How does a protein grip a surface that is part oily and part charged? On our target, a bacterial TonB-dependent receptor plug domain-containing protein, hydrophobic side chains sit among aspartates and exposed backbone. A binder has to cover the former while giving the polar groups something in exchange for the water they lose.

Here is the target: MRIATPLLALLITACATAGGTGSSRDPSVLTQEEIVEANQLNVLDLIRSDRPHWLRIRGSTSLTQEPEIRVYLDGVHAGGVEMLADIATINVEEIHYYDARQAQYRFGVGHVQGAIEVITKRD

And here is our starting nanobody, numbered sequentially rather than by an antibody scheme: QVQLVESGGGLVQPGRSLRLSCAASGYDLSTNAVAWYRQAPGKQRELVASIWRPGQTTYADSVKGRFTISRDNGKNTVYLQMNSLKPEDTAVYYCNVLGSPYWGQGTQVTVSS

Computed backbone of the complex, before any changes:
Amino acid sequence: MRIATPLLALLITACATAGGTGSSRDPSVLTQEEIVEANQLNVLDLIRSDRPHWLRIRGSTSLTQEPEIRVYLDGVHAGGVEMLADIATINVEEIHYYDARQAQYRFGVGHVQGAIEVITKRD
Amino acid sequence: QVQLVESGGGLVQPGRSLRLSCAASGYDLSTNAVAWYRQAPGKQRELVASIWRPGQTTYADSVKGRFTISRDNGKNTVYLQMNSLKPEDTAVYYCNVLGSPYWGQGTQVTVSS
Repeated sequence: MRIATPLLALLITACATAGGTGSSRDPSVLTQEEIVEANQLNVLDLIRSDRPHWLRIRGSTSLTQEPEIRVYLDGVHAGGVEMLADIATINVEEIHYYDARQAQYRFGVGHVQGAIEVITKRD
Repeated sequence: QVQLVESGGGLVQPGRSLRLSCAASGYDLSTNAVAWYRQAPGKQRELVASIWRPGQTTYADSVKGRFTISRDNGKNTVYLQMNSLKPEDTAVYYCNVLGSPYWGQGTQVTVSS
């Protein structure tokens, strides 16, 4: 059945060539496309769904009572991870995770658990 | 539908105070963080202050010690008390439910000597 094969393959190929596949998907960034696709109402639930490892506390909490991961909104320190539940997702442009070293470079000292930065859409 | 209405802006001399209000209808402001942003002519919009559950507040460095954000959940209203106003505080001030498309139309604050 020589003619029918091209027609079926064309339909299948269209799905398969939705290319790019996020070929360079940055594990430290949730892009706006990913935020929309996840369809979560707030940033905390979004991160729990798509990047749960960003929320993992590293090291011991025995002596230091280390603060939670530091959260930044549009460049302003907002608090710990619980603050993310208060941020709706629909106008978020991107969300960025920084490990402790990266966060120290970007935000300064005091980021032993890293940081999460939420950037809202401009305009 | 959801509406946010800012009020309380005006023309004032440096060193004076204003209190802005953001009243909501169709949305419960206690369910999310709420922020004040401002935009001066020719500049990008900047975050000024935010209030979170259960009342934690944050401020941009440029306004710390002068501005105070607060929320009255019984009135579904968020306030920005602006003291010791400076010419560089001149801007349109907007309230926003953080991360949402819900913005007010803005209220003009002009500080001039």

Every structure and outcome we discuss comes from a computer prediction, not a measurement. Each round makes swaps in the parent, the best binder so far, and is judged against it.

## Round 1: Leu98Tyr

If Leu98Tyr were made, binding would probably be badly compromised. The binder's Leu98, in CDR3, rests on the target's Leu73 and pairs its backbone with that of Ala88. With tyrosine, no reliable complex emerges. Perhaps the ring is too bulky to let those backbones meet.

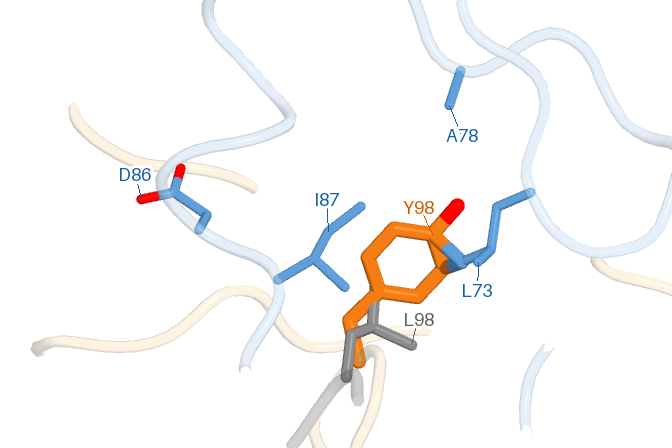
Leu98Tyr near target Leu73, Ala78, Asp86 and Ile87, with the old side chain gray, the new one orange and the target's residues blue. Throughout, dashed lines are the polar contacts of just the one model drawn; the text counts only contacts that most of the models share.

## Round 2: Trp52Asn/Arg53Tyr

Trp52Asn/Arg53Tyr is predicted to be very detrimental. In CDR2, Trp52 covers the target's Leu73, Ala78, Met83, Asp86 and Ile87, while Arg53 forms a salt bridge with Asp86. The variant cannot be placed with confidence. It gives up a broad hydrophobic face and a positive charge together, so we cannot divide the blame.

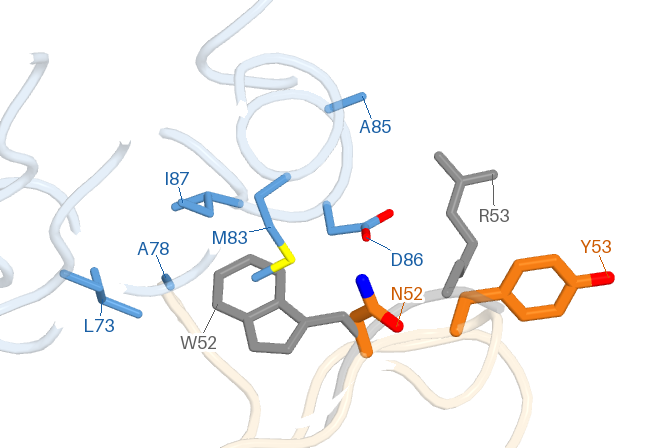
Trp52Asn/Arg53Tyr beside target Leu73, Met83, Asp86 and Ile87.

## Round 3: Thr58His

Probably, Thr58His leaves the binder holding less tightly. Thr58, also in CDR2, lies against Ala78 on a target strand. With histidine the binding geometry becomes uncertain, possibly because a ring needs more room than this spot offers.

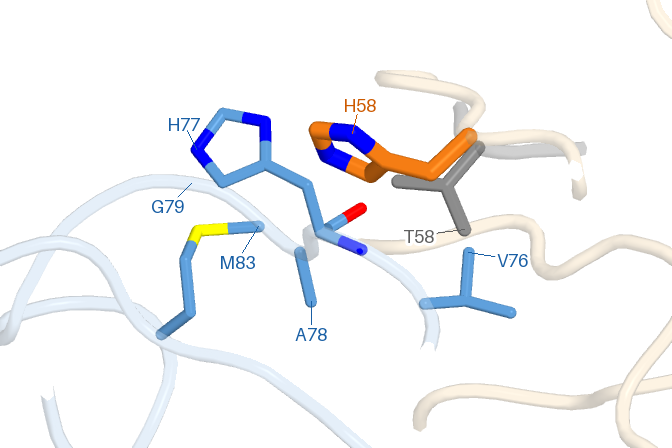
Thr58His beside target Val76, His77 and Ala78.

## Round 4: Asn32Asp

With Asn32Asp, binding would probably suffer. Asn32 in CDR1 touches the target's Asp86 and hydrogen-bonds to its backbone. The variant yields no dependable complex, but chemistry suggests a reason: aspartate keeps the shape while bringing negative charge toward another carboxylate.

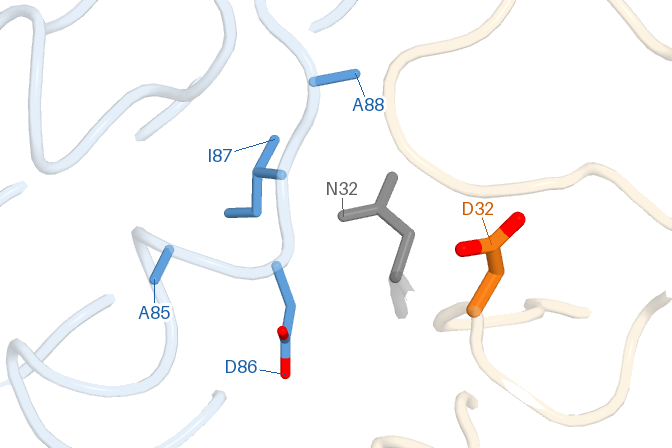
Asn32Asp near target Ala85, Asp86 and Ile87.

## Round 5: Trp52Ser

Trp52Ser is predicted to do severe harm. Again the binder finds no convincing placement, and this time Arg53 is intact. Losing the large ring is therefore enough, presumably because serine cannot cover the hydrophobic patch around the target's Met83 and Ile87.

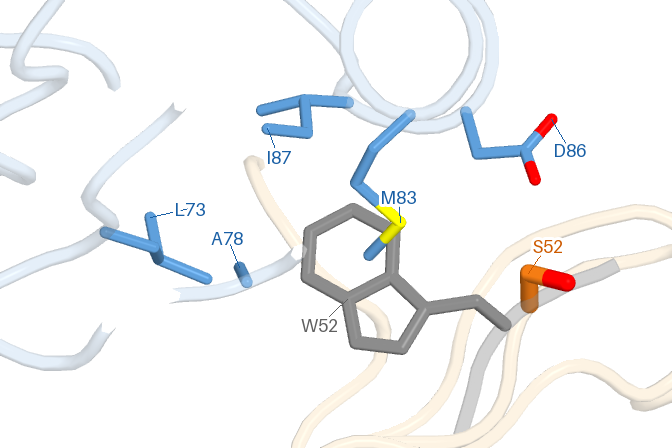
Trp52Ser over target Leu73, Ala78, Met83 and Ile87.

## Round 6: Asn32Ile/Leu98Val

Asn32Ile/Leu98Val probably tightens binding, and this becomes the parent. Val98 keeps leucine's contacts with the target's Leu73 and Ala88 and adds packing on Ile87. Ile32 gives up asparagine's hydrogen bond and makes no consistent contact, while the binder's Tyr37 settles against target Asp74. Valine, short and branched, suits extended backbone, though this round cannot separate the swaps.

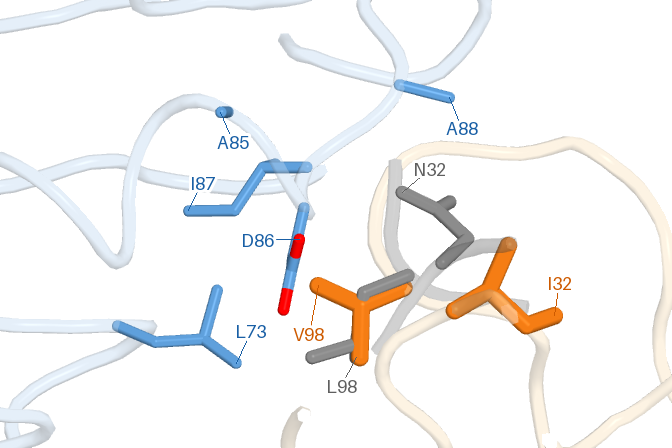
Asn32Ile/Leu98Val with target Leu73, Asp86, Ile87 and Ala88.

## Round 7: Trp52Leu/Arg53Lys

Were we to make Trp52Leu/Arg53Lys, binding would probably fall sharply. Lys53 reproduces arginine's interactions with the target's Asp86, salt bridge included. Leu52, however, reaches only Met83, and the binder's Leu47 and Gln56 also lose packing. That points toward position 52, without clearing lysine.

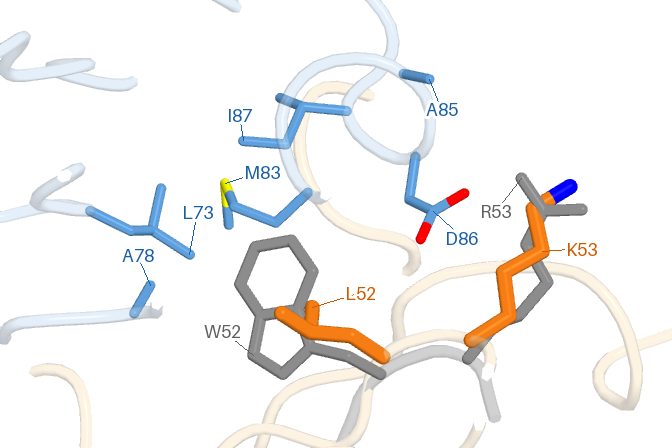
Trp52Leu/Arg53Lys beside target Leu73, Met83, Asp86 and Ile87.

## Round 8: Val98Leu

Val98Leu is predicted to be detrimental. Leucine still touches the target's Leu73, but the Ile87 packing and the backbone pairing with Ala88 disappear. Because Ile32 stays put, this reversal shows that valine makes a contribution of its own.

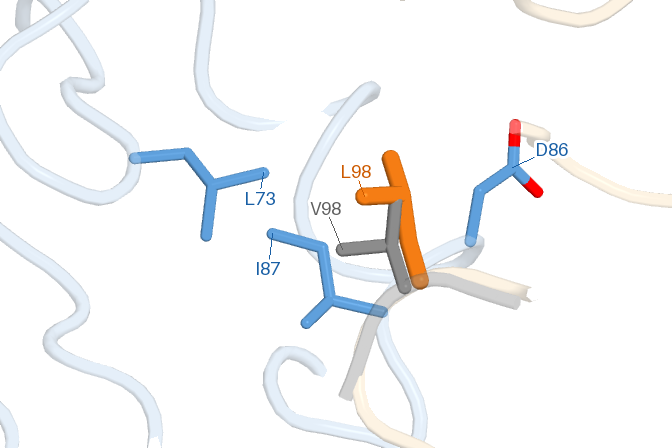
Val98Leu beside target Leu73, Asp86 and Ile87.

## Round 9: Thr58Val/Gly99Phe

Most likely, Thr58Val/Gly99Phe leaves binding far weaker. In the parent, Thr58 lies on the target's His77 and Ala78, and Gly99 in CDR3 pairs its backbone with Ile90 and Asn91. The variant has no trustworthy arrangement. Valine roughly matches threonine in size, so I suspect the ring added where the backbones meet, though neither swap is isolated.

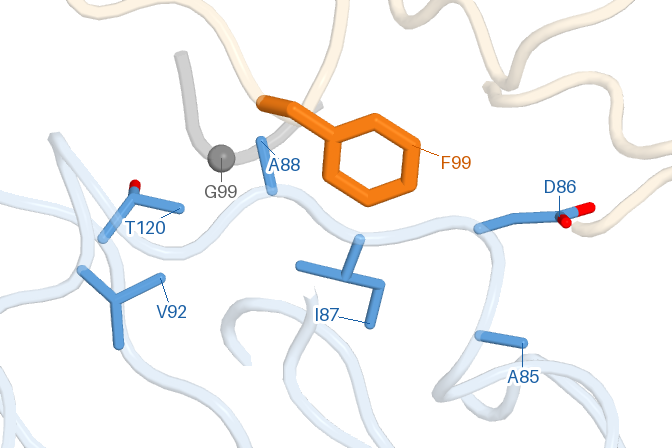
Gly99Phe, with the variant laid onto the earlier design's pose, near target Ile87, Ala88, Val92 and Thr120.

## Round 10: Thr58Asn/Tyr59Ile

If Thr58Asn/Tyr59Ile were made, binding would probably weaken. Asn58 stays on the target's Ala78 and trades packing on His77 for a hydrogen bond to its backbone. Position 59 only grazes target Val76, before and after. These contacts do not explain the loss, and remind us that a new hydrogen bond guarantees nothing.

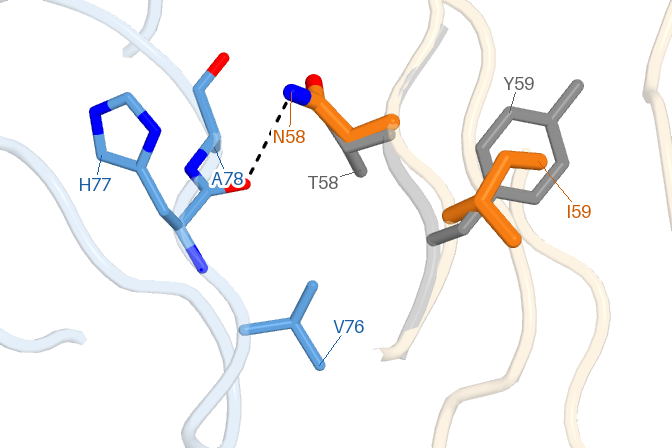
Thr58Asn/Tyr59Ile along target Val76, His77 and Ala78.

## Round 11: Arg53Tyr/Tyr59Ile

We expect Arg53Tyr/Tyr59Ile to be strongly detrimental. Tyr53 merely brushes the target's Asp86, surrendering the salt bridge, the packing and the backbone hydrogen bond. Ile59 remains marginal beside target Val76. The lost hold on Asp86 is the likelier cause, although Ile59 may share the cost.

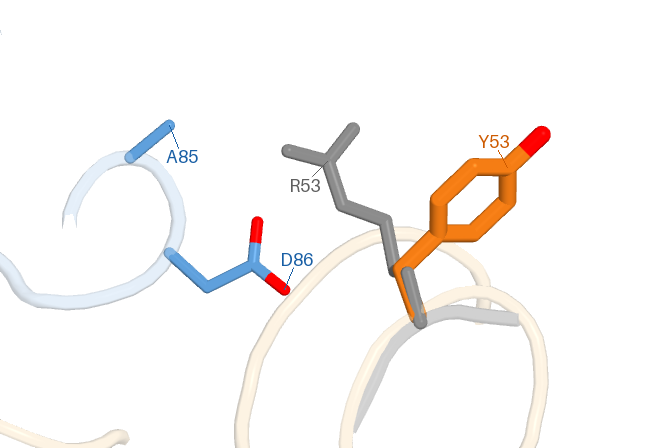
Arg53Tyr beside target Ala85 and Asp86.

## Round 12: Gly99Arg/Ser100Asn

Probably, Gly99Arg/Ser100Asn loosens binding a great deal. Asn100 retains serine's backbone hydrogen bond to the target's Asn91, but Arg99 only skims the loop that glycine paired with. The binder's Val98 also switches its hydrogen bonding from Ala88 to Asn91. CDR3 appears to have slipped, plausibly to make room for arginine.

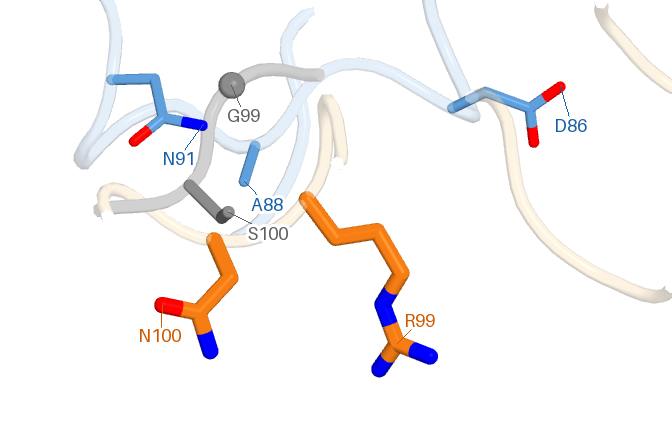
Gly99Arg/Ser100Asn, with the old binder laid onto the new pose, near target Asp86, Ala88 and Asn91.

## Round 13: Gln56Asn

With Gln56Asn, binding would probably improve, so we carry it forward. In the parent, Gln56 of CDR2 hydrogen-bonds to the backbone of the target's Ala78 and leans on Met83. The shorter asparagine drops that bond and hardly reaches Met83. The contacts offer no explanation for the gain.

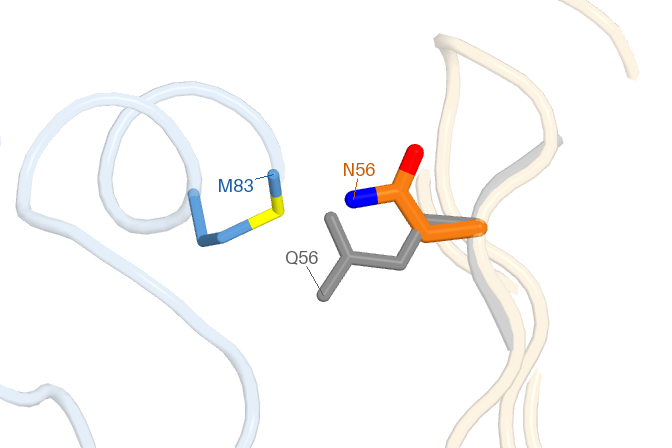
Gln56Asn beside target Met83, with the old binder laid onto the new pose.

## Round 14: Pro54Val/Gly99Pro

Pro54Val/Gly99Pro is predicted to be highly damaging, and no credible complex forms. Pro54 in CDR2 has only glancing contact with the target's Asp86, whereas Gly99 pairs with Ile90 and Asn91. Proline lacks an amide hydrogen and restricts the backbone, which could break that pairing. Removing Pro54 might also reshape CDR2.

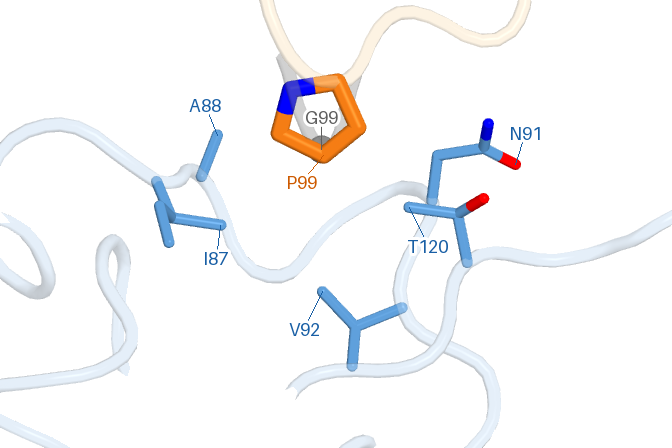
Gly99Pro near target Ile87, Ala88, Asn91 and Val92.

## Round 15: Val98Leu

On the parent that now carries Asn56, Val98Leu probably leaves binding much weaker. This time the backbone pairing with the target's Ala88 survives, as does contact with Leu73. What both reversals share is the loss of Ile87 packing, suggesting that this is valine's advantage.

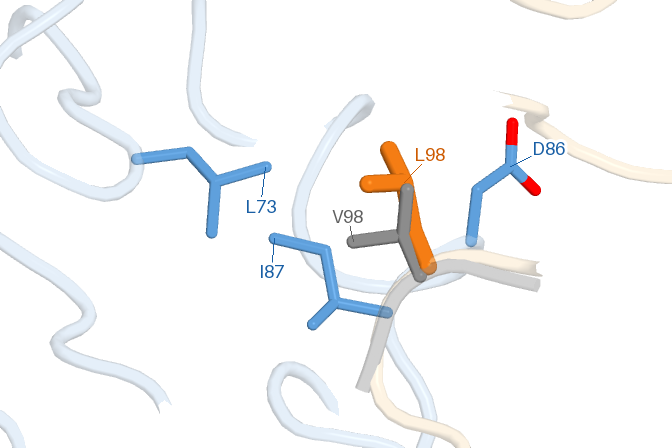
Val98Leu against target Leu73, Asp86 and Ile87.

## Round 16: Trp52Phe

If Trp52Phe were made, binding would probably strengthen, and it joins the parent. Phenylalanine lets go of the target's Leu73 but still covers Ala78, Met83, Asp86 and Ile87. Elsewhere, the binder's Arg45 loses a hydrogen bond to the backbone of target Lys121. Lost contacts cannot account for a gain; perhaps the smaller ring sits more comfortably while remaining broad enough.

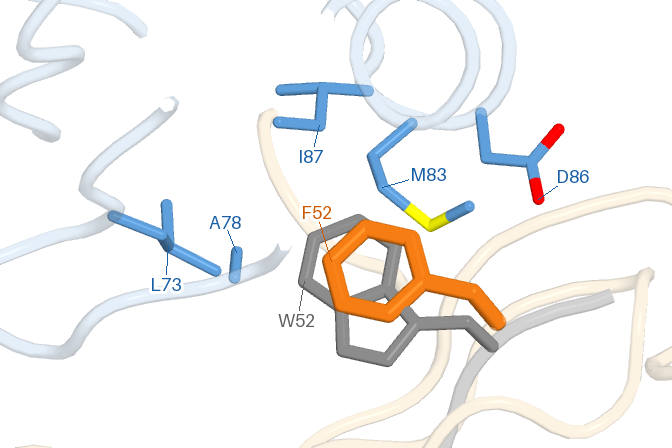
Trp52Phe over target Leu73, Ala78, Met83, Asp86 and Ile87.

## Round 17: Gly99Val

Gly99Val is predicted to be severely detrimental. The parent's pairing with target Ile90 and Asn91 gives way to a complex too uncertain to read. Here, position 99 changes alone. As with phenylalanine, arginine and proline, the simplest inference is that the site needs glycine's small size or backbone freedom.

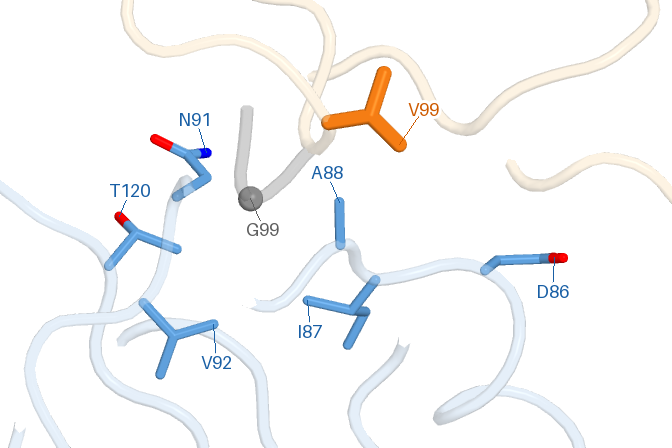
Gly99Val near target Ile87, Ala88, Asn91 and Val92.

## Round 18: Arg53Asp

Probably, Arg53Asp weakens the binder's hold. The backbone hydrogen bond to the target's Asp86 persists, but the salt bridge becomes a meeting of like charges, and the binder's Arg45 loses its bond to target Arg122. Repulsion is a natural explanation. The retained backbone bond may be why the fall is smaller than in round 11.

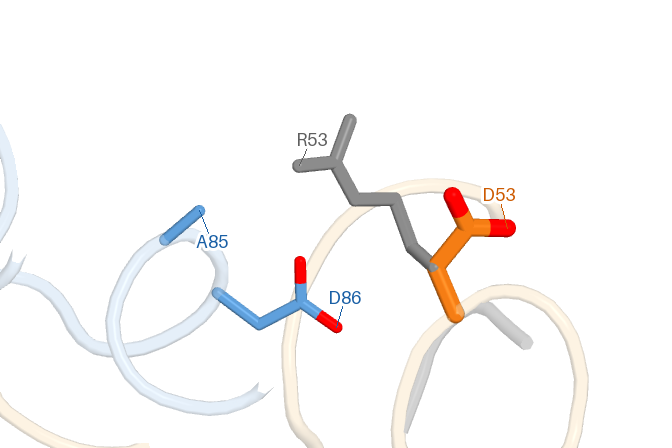
Arg53Asp facing target Ala85 and Asp86.

## Round 19: Ile32Val/Phe52Leu

With Ile32Val/Phe52Leu, binding would probably be heavily compromised. Ile32 rests on the target's Asp86 in this parent, but valine makes no lasting contact. Leu52 again reaches only Met83, while the binder's Leu47 and Asn56 lose packing and its hydrogen bonds shift elsewhere. The echo of round 7 implicates the missing ring, though Val32 may contribute.

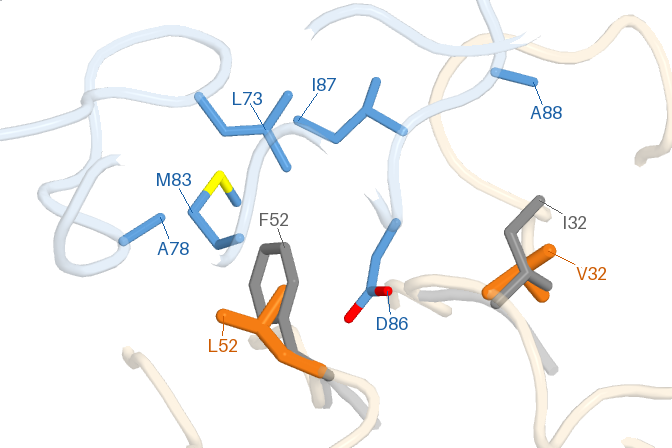
Ile32Val/Phe52Leu beside target Ala78, Met83, Asp86 and Ile87.

## What this target wants

The best design is the one from round 16, Asn32Ile/Trp52Phe/Gln56Asn/Leu98Val. Its interface is confidently modelled, and it is predicted to bind far better than the start.

Its sequence is: QVQLVESGGGLVQPGRSLRLSCAASGYDLSTIAVAWYRQAPGKQRELVASIFRPGNTTYADSVKGRFTISRDNGKNTVYLQMNSLKPEDTAVYYCNVVGSPYWGQGTQVTVSS

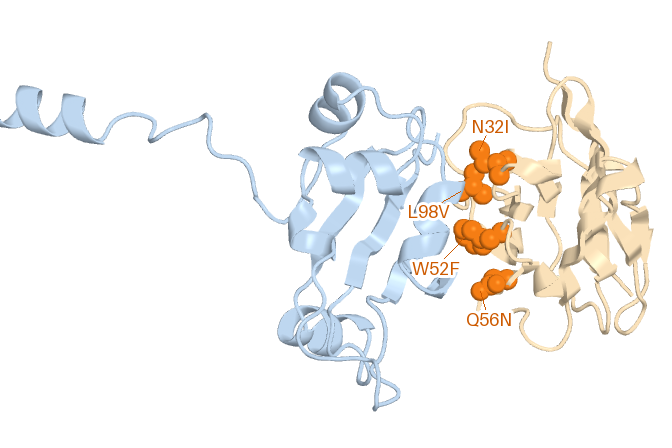
The final complex, with the target pale blue, the binder pale orange and the side chains that differ from the start as orange spheres.

The predictions favor an aromatic ring at binder position 52, preferably phenylalanine, over the target's Ala78, Met83 and Ile87. They favor valine at 98, reaching Leu73 and Ile87, and glycine at 99, so that CDR3 can pair with the backbone at Ala88, Ile90 and Asn91. The target's Asp86 is best served by a positive side chain at 53, with arginine the supported choice, alongside the backbone of the binder's Ala33.

Around that core, the models prefer Asn56 and Thr58. Ile32 is compatible, though its own benefit is unproven. The binder's framework residues Tyr37, Arg45 and Leu47 contact the target too, but were never varied.

The predictions argue against small or aliphatic side chains at 52, larger ones at 98, histidine at 58, any of the replacements tried for Gly99, and negative charge at 32 or 53, next to the target's Asp86.